Side-chain swaps in a nanobody against a PemK/MazF family toxin

The target is a type II toxin-antitoxin system PemK/MazF family toxin from Verrucomicrobiota.

Target sequence: MNQWDIVSWQPPGWPEPHPAVIVSHPGRAANKPDVEVILCSTKRAGWKAEAHEVILDEADGLDWPTLCKCDLIYAVSRKALGAKRGHVSDQRKGPLARTLLAAHGWAAWM

Starting nanobody, numbered sequentially along the chain: QVQLVESGGGLVQVGGSLRLSCVVSGSISDDYSIGWYRQAPGKRREMVADINSFGIAQYAGSVKGRFTISRDNAKKTSYLQMNNVKPEDTGVYYCRLYDSKAYWGQGTQVTVSS

Predicted structure:
């Protein structure tokens, strides 16, 4: 698994698999039993991205516009992660990183 | 060039079974992911099932327990076994492969009749 891969994940107790973005350092994503992900949800018509969200879409390999929610990071066993659905494009890595920092209040310490 | 060829679609009675196949040709890595999506008229295309290179499969809630995705890596083929089909399973079924980018098949029609 690689940083910025978009994989299928069904959180425990949820009825459906969702896209999840691997945000862990490349070394953890490649080698460790647990990886850190952020959840995405299908973007419905009329929805706008909030301050903690980034839109991913076909440029990132997805089949539909998707809201990536940067305000909660999950630690997940790599064995719970399924099919690769995409990979975050180079244009989207910066916005995701900045939104992750802002959503966790980290940007103030940079 | 990567091509996906679906087969096995058609007419099936409610409660019946159908097996779809997706054969992959062309240059791909050993670490590809593959899935089945479906689209009913007037609805967006939705994920039905997918499977990674390690065989980890996930299913939409509406098909879990009735459909089974599998893959034969030597033949570069994915199967979708559809059991106990319902009218809401009617739609065009697409095979999707991800290997550095997404590839789609042309789709195969599945029609569930009473």
């Amino acid at each position: 698994m690689n940083q910025w891969d978009i994989v299928s994940w069904q959180p425990p107790g949820w009825p459906e698999p969702h896209p999840a973005v691997i945000v862990s350092h490349p070394g953890r994503a490649a080698n460790k039993p647990d990886v850190e992900v952020i959840l995405c949800s299908t973007k419905r018509a009329g929805w706008k991205a909030e301050a903690h969200e980034v839109i991913l879409d076909e440029a990132d390999g997805l089949d539909w516009p998707t809201l990536c929610k940067c305000d909660l990071i999950y630690a997940v066993s790599r064995k719970a992660l399924g099919a690769k659905r995409g990979h975050v494009s180079d244009q989207r890595k910066g916005p995701l990183a900045r939104t992750l920092l802002a959503a966790h209040g980290w940007a103030a310490w940079m | 060039q990567v091509q996906l060829v679906e087969s096995g679609g058609g007419l099936v009675q409610v409660g019946g079974s159908l097996r779809l196949s997706c054969v992959v040709s062309g240059s791909i890595s050993d670490d590809y992911s593959i899935g089945w999506y479906r689209q009913a008229p007037g609805k967006r295309r939705e994920m039905v099932a997918d499977i990674n290179s390690f065989g980890i499969a996930q299913y939409a809630g509406s098909v879990k327990g009735r459909f089974t995705i599998s893959r034969d890596n030597a033949k570069k083929t994915s199967y979708l076994q559809m059991n106990n089909v319902k009218p809401e399973d009617t739609g065009v079924y697409y095979c999707r492969l991800y290997d550095s980018k997404a590839y789609w098949g042309q789709g195969t029609q599945v029609t569930v009749s009473s």

All structures and effects described here are computational predictions, not measurements.

In round one, the nanobody swaps N52P+Y98F are predicted to compromise affinity. Asn52, in CDR2, hydrogen-bonds to the backbone of target Leu81 and Gly82; proline keeps the packing on Gly82 and Ala83 but cannot donate those bonds. In CDR3, Phe98 lies against target Lys84, Arg85 and Gly86 as tyrosine does, without its bond to the His87 backbone. Binder Ile56 also shifts from target Lys79 to Ala80. The starting design remains the current lead.

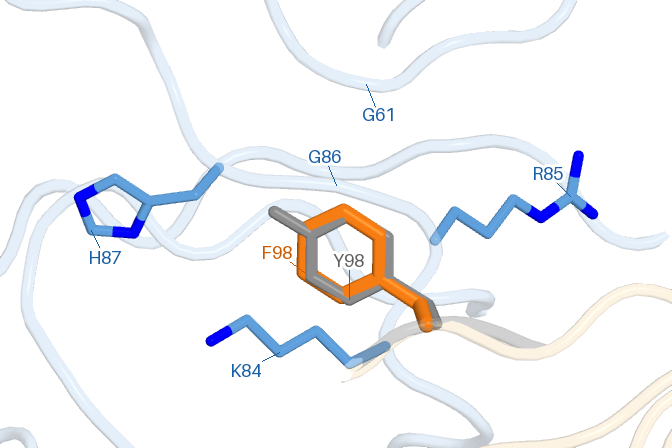
Y98F beside target Lys84 to His87, with the old side chain gray, the new one orange and target residues blue. Only one of the repeated predictions is pictured each time, with dashes for its possible hydrogen bonds; some don't hold up in repeat predictions, and the text doesn't count them.

Round two, Y98F alone, is probably a neutral change in predicted binding, and is not kept. The ring's packing survives while the bond to target His87 goes. The hydroxyl thus seems dispensable, which points to Pro52 as the liability in round one.

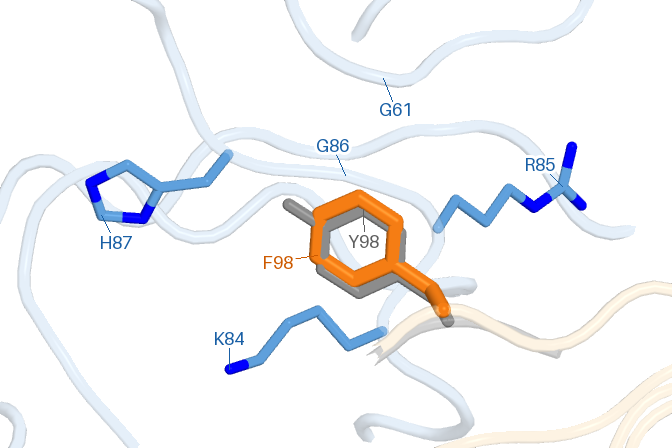
Y98F with target Lys84, Arg85, Gly86 and His87.

With S33W+A102L applied in round three, predicted binding is greatly reduced, and no reliable complex emerges. Ser33, in CDR1, nestles against target Ala83 and Lys84 and hydrogen-bonds to the Lys84 backbone, whereas Ala102, in CDR3, has no consistent contact. Tryptophan may be too bulky so near the target's main chain, though the swaps are not separated.

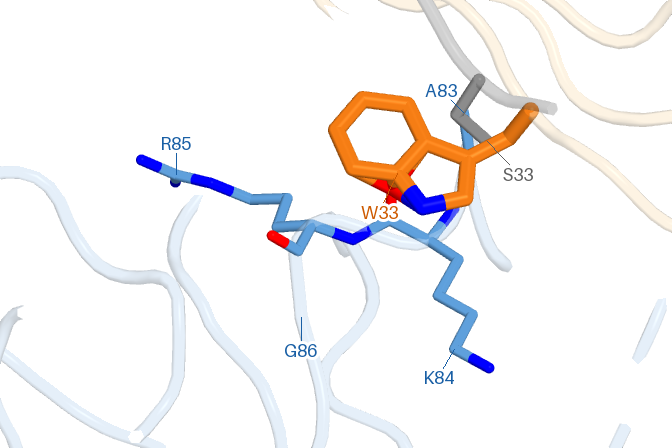
S33W near target Ala83 to Gly86.

Round four looks at S33I+Y98N, and the predicted call is much weaker binding, with no trustworthy placement of the nanobody. Isoleucine lacks the hydroxyl that suits Ser33 to the target backbone, and asparagine lacks the broad ring that covers target Lys84 to Gly86. Either loss could matter.

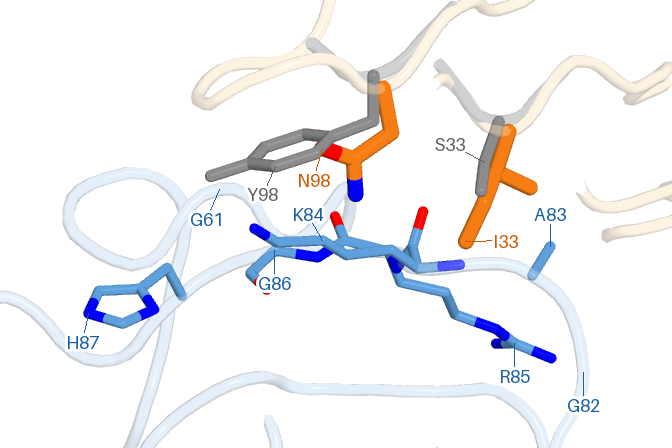
Y98N+S33I, laid onto the earlier pose, with target Gly82 to His87.

In round five, the Q58N swap is predicted to boost affinity, and it becomes the current lead. This CDR2 amide still rests on target Ser8 and Pro17 but gives up glutamine's hydrogen bonds to the Ser8 and Ala80 backbone. Elsewhere, binder Tyr37 gains contact with target Asp63, and binder Ile56 with Gly82. The shorter side chain may let the surfaces settle together, outweighing the lost bonds.

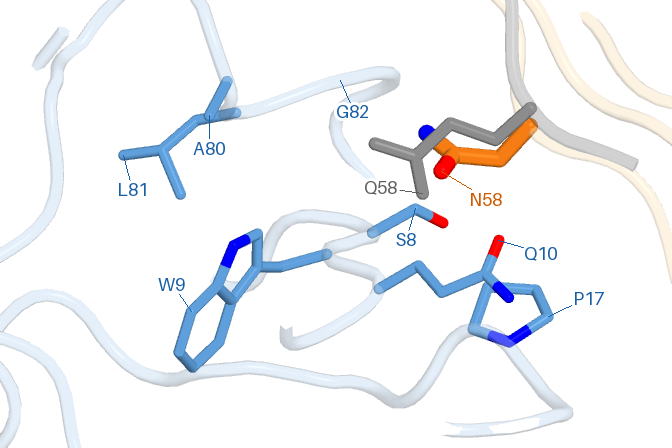
Q58N among target Ser8, Pro17 and Ala80.

Round six, N52I, gives what is probably a far worse binder, for which no dependable pose is predicted. In the current lead, Asn52 bonds to the backbone of target Gly82 and touches Gly82 and Ala83. Isoleucine is similar in size but branched and nonpolar, so it would likely leave that backbone without a partner.

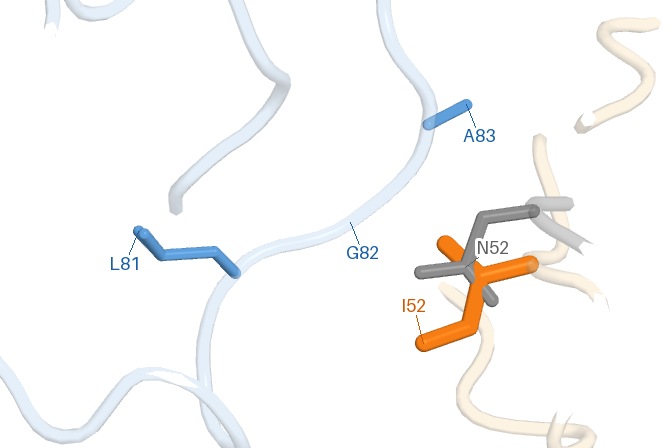
N52I beside target Leu81, Gly82 and Ala83.

With Y98R applied in round seven, modelled binding falls sharply and the docking becomes uncertain. Tyr98 in the current lead contributes packing along target Lys84, Arg85 and Gly86. Arginine replaces a flat ring with a flexible chain and brings positive charge toward two basic residues, both plausible costs.

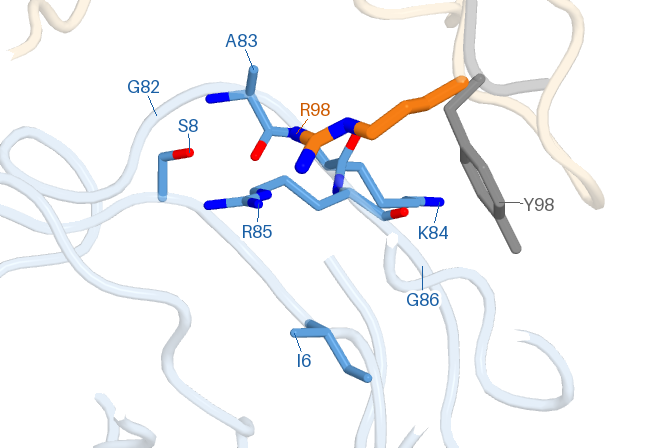
Y98R, laid onto the earlier pose, near target Ile6, Ser8 and Gly82 to Gly86.

Round eight examines Y59P+Y98F, and the prediction is much poorer binding. Position 59, in CDR2, only grazes target Pro17 before and after, and Phe98 retains the ring's packing. Yet binder Tyr37 loses target Asp63, while binder Arg44 and Asn52 lose their bonds to target Thr42 and Gly82. Since Y98F was tolerated in the starting design, proline is the likelier cause, perhaps by distorting the binder's backbone.

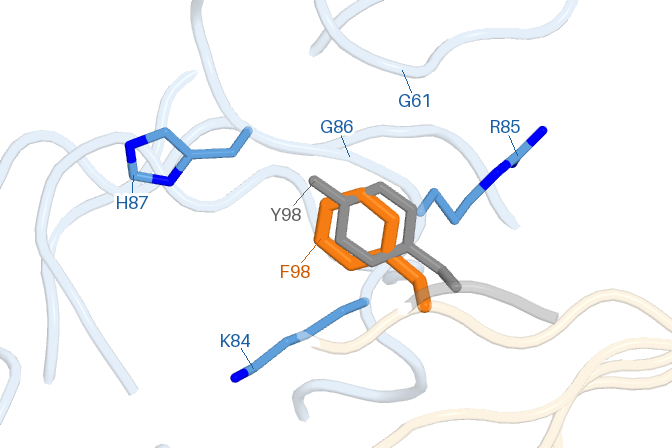
Y98F alongside target Lys84 to His87.

In round nine, the S33R+Y59L pair is predicted to compromise affinity severely, leaving no credible complex. Arginine puts a long, positive side chain where serine fits against target Ala83 and Lys84. Leucine removes a ring that scarcely meets target Pro17 but might support the nanobody's own fold. Their shares of the loss are unknown.

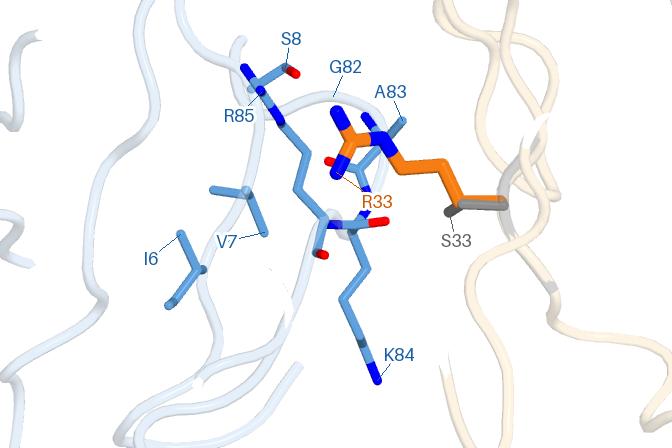
S33R, laid onto the earlier pose, with target Ile6 to Ser8 and Gly82 to Arg85.

Round ten, Y59F+Y98S, probably yields a much worse binder, whose position cannot be reliably predicted. Phe59 lacks only a hydroxyl, at the fringe near target Pro17, whereas Ser98 is too small to span target Lys84 to Gly86. The missing ring is the more natural explanation, although neither swap is tested alone.

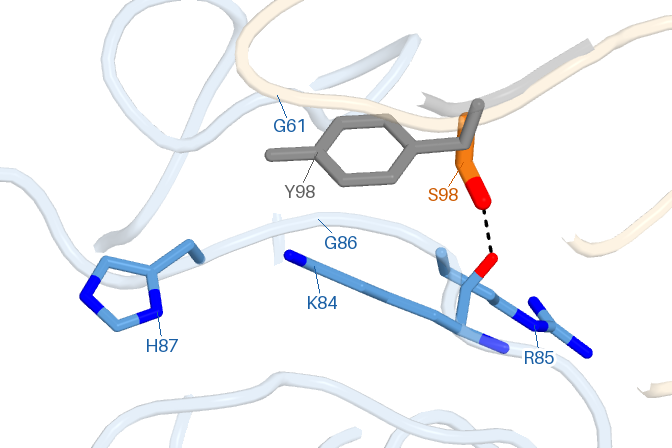
Y98S facing target Lys84 to His87.

With I28V+I56V applied in round eleven, binding is predicted to be enhanced, and both swaps join the current lead. Position 28, in CDR1, has no lasting target contact either way. Val56, in CDR2, keeps isoleucine's contact with target Gly82 but no longer reaches Lys79, and binder Arg44 loses its bond to target Thr42. These losses do not explain the gain, and neither swap can be credited individually.

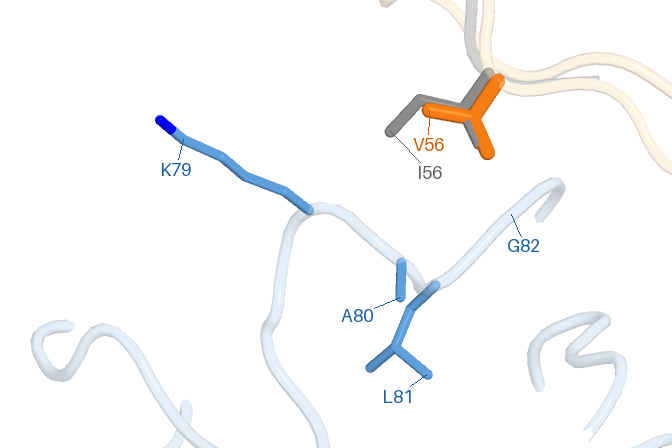
I56V next to target Lys79 to Gly82.

Round twelve looks at S33Y, and the predicted call is a large drop in binding, without a convincing pose. Tyrosine has a hydroxyl, but carries it far beyond where serine meets the backbone of target Lys84. Made alone, this swap supports the inference that there is little room beside target Ala83.

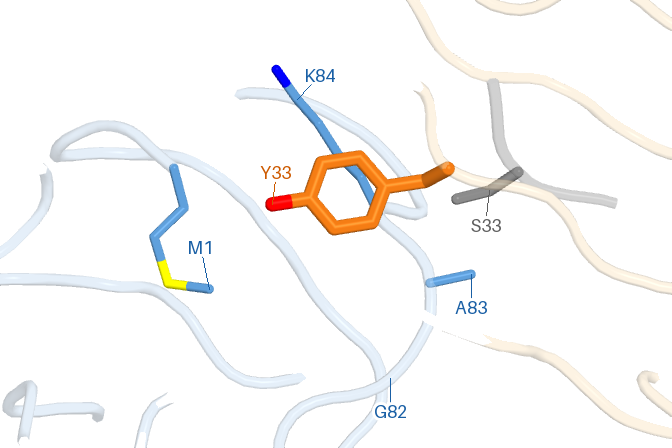
S33Y with target Met1, Gly82, Ala83 and Lys84.

In round thirteen, the N52M+Y98E pair is expected to compromise affinity heavily, and the predicted arrangement is unreliable. Methionine cannot reproduce asparagine's bonds to the backbone of target Leu81 and Gly82. Glutamate might seem to complement target Lys84 and Arg85, but it sacrifices the ring, and any attraction fails to rescue this pair.

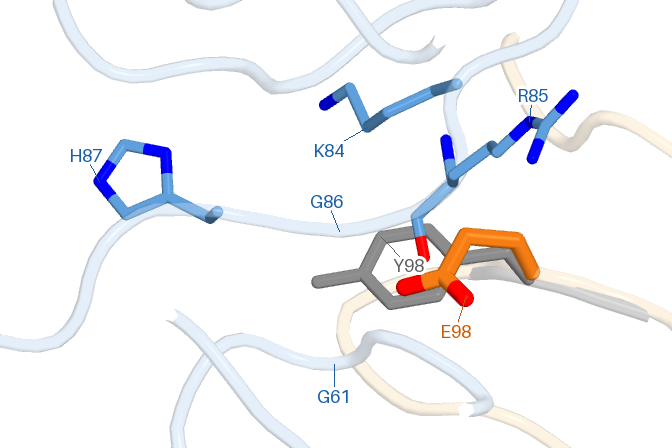
Y98E, laid onto the earlier pose, near target Lys84 to His87.

Round fourteen, S33N, is probably a far worse binder according to the prediction. Asparagine preserves both the packing on target Ala83 and Lys84 and the bond to the Lys84 backbone, so the contacts do not account for the loss. Every replacement tried here is larger than serine, which suggests that even modest extra volume strains the fit.

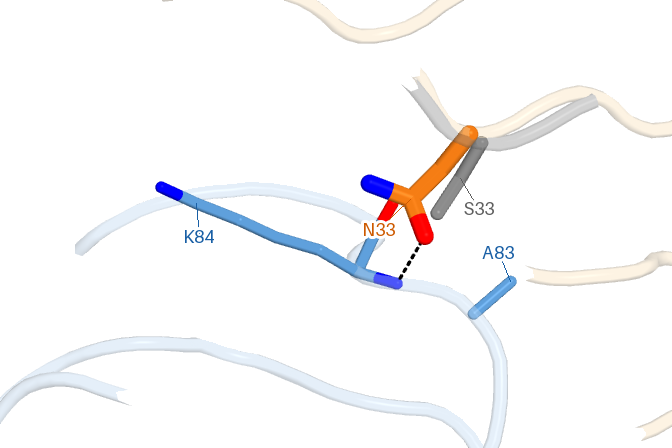
S33N against target Ala83 and Lys84.

With S100G+A102P applied in round fifteen, predicted binding is roughly maintained, and the current lead stays as it is. Neither original CDR3 residue holds a regular contact; Gly100 adds none, and Pro102 merely brushes target Gly61. This stretch seems peripheral enough to accept altered backbone flexibility.

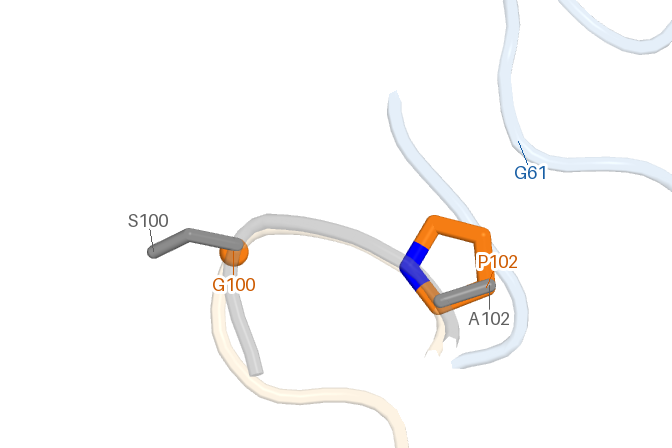
A102P+S100G near target Gly61.

Round sixteen considers N52Y+Y59T, and the predicted call is greatly reduced binding, with no settled pose. A large ring replaces the compact amide that bonds to target Leu81 and Gly82, while threonine removes the ring bordering target Pro17. The result fits a need for asparagine at 52, but Thr59 may contribute.

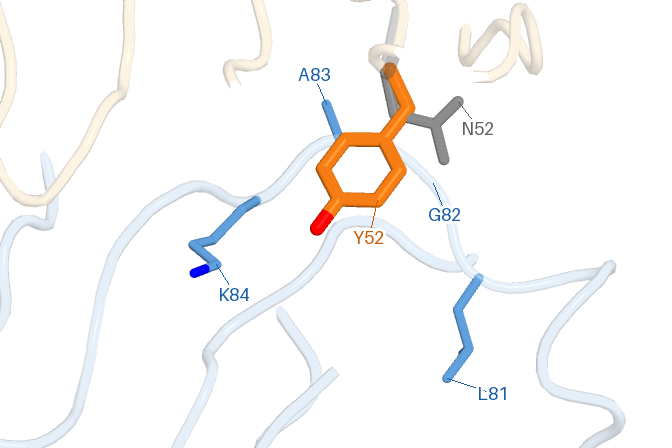
N52Y, laid onto the earlier pose, with target Leu81 to Lys84.

In round seventeen, the S53A+F54D pair is predicted to boost affinity and enters the current lead. Neither CDR2 position makes a steady target contact before or after, so the contacts offer no explanation. Aspartate might suit the nearby lysine-bearing target surface, or the pair might steady the loop; both ideas are conjecture.

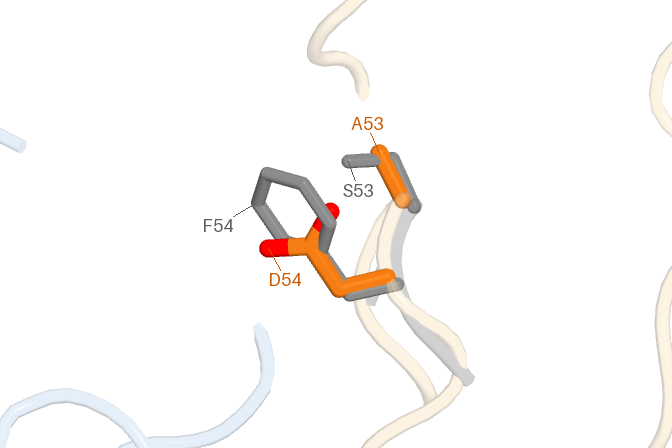
S53A+F54D, with no target residue close enough to be drawn.

The best design overall carries I28V+S53A+F54D+I56V+Q58N. It has a confidently modelled interface and is predicted to bind far better than the start.

Its sequence is: QVQLVESGGGLVQVGGSLRLSCVVSGSVSDDYSIGWYRQAPGKRREMVADINADGVANYAGSVKGRFTISRDNAKKTSYLQMNNVKPEDTGVYYCRLYDSKAYWGQGTQVTVSS

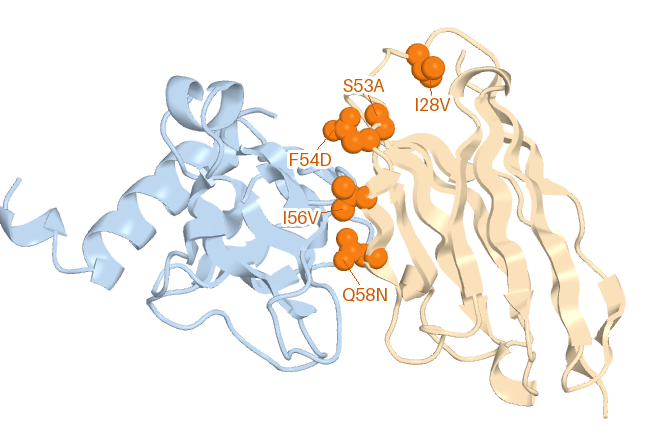
The whole final complex, with the target pale blue, the binder pale orange and side chains that differ from the start as orange spheres.

For this target, the predictions favor a close fit along Leu81 to His87, with much of the hydrogen bonding directed at its backbone. On the binder, that means a small serine at 33, asparagine at 52 and an aromatic ring at 98, whose hydroxyl appears optional. Asparagine is preferred to glutamine at 58, against target Ser8 and Pro17. Valine suits 56, though its benefit, like those at 28, 53 and 54, is seen only in a pair.

Unvaried binder residues complete the modelled interface. Asp31 forms a salt bridge with target Lys84, Asp50 bonds to target Ser8, Arg96 to the backbone of target Gly61 and Arg85, and the binder's own Gly61 to target Glu16. In the framework, Tyr37 and Trp104 meet target Asp63, Met47 meets Pro17, and Arg44 lies on Trp64 and again bonds to Thr42.

The predictions disfavor enlarging binder position 33, putting proline, nonpolar or bulky side chains at 52, and removing the ring at 98. They also favor leaving Tyr59 alone, since every variant altering it fares much worse, though always alongside another swap.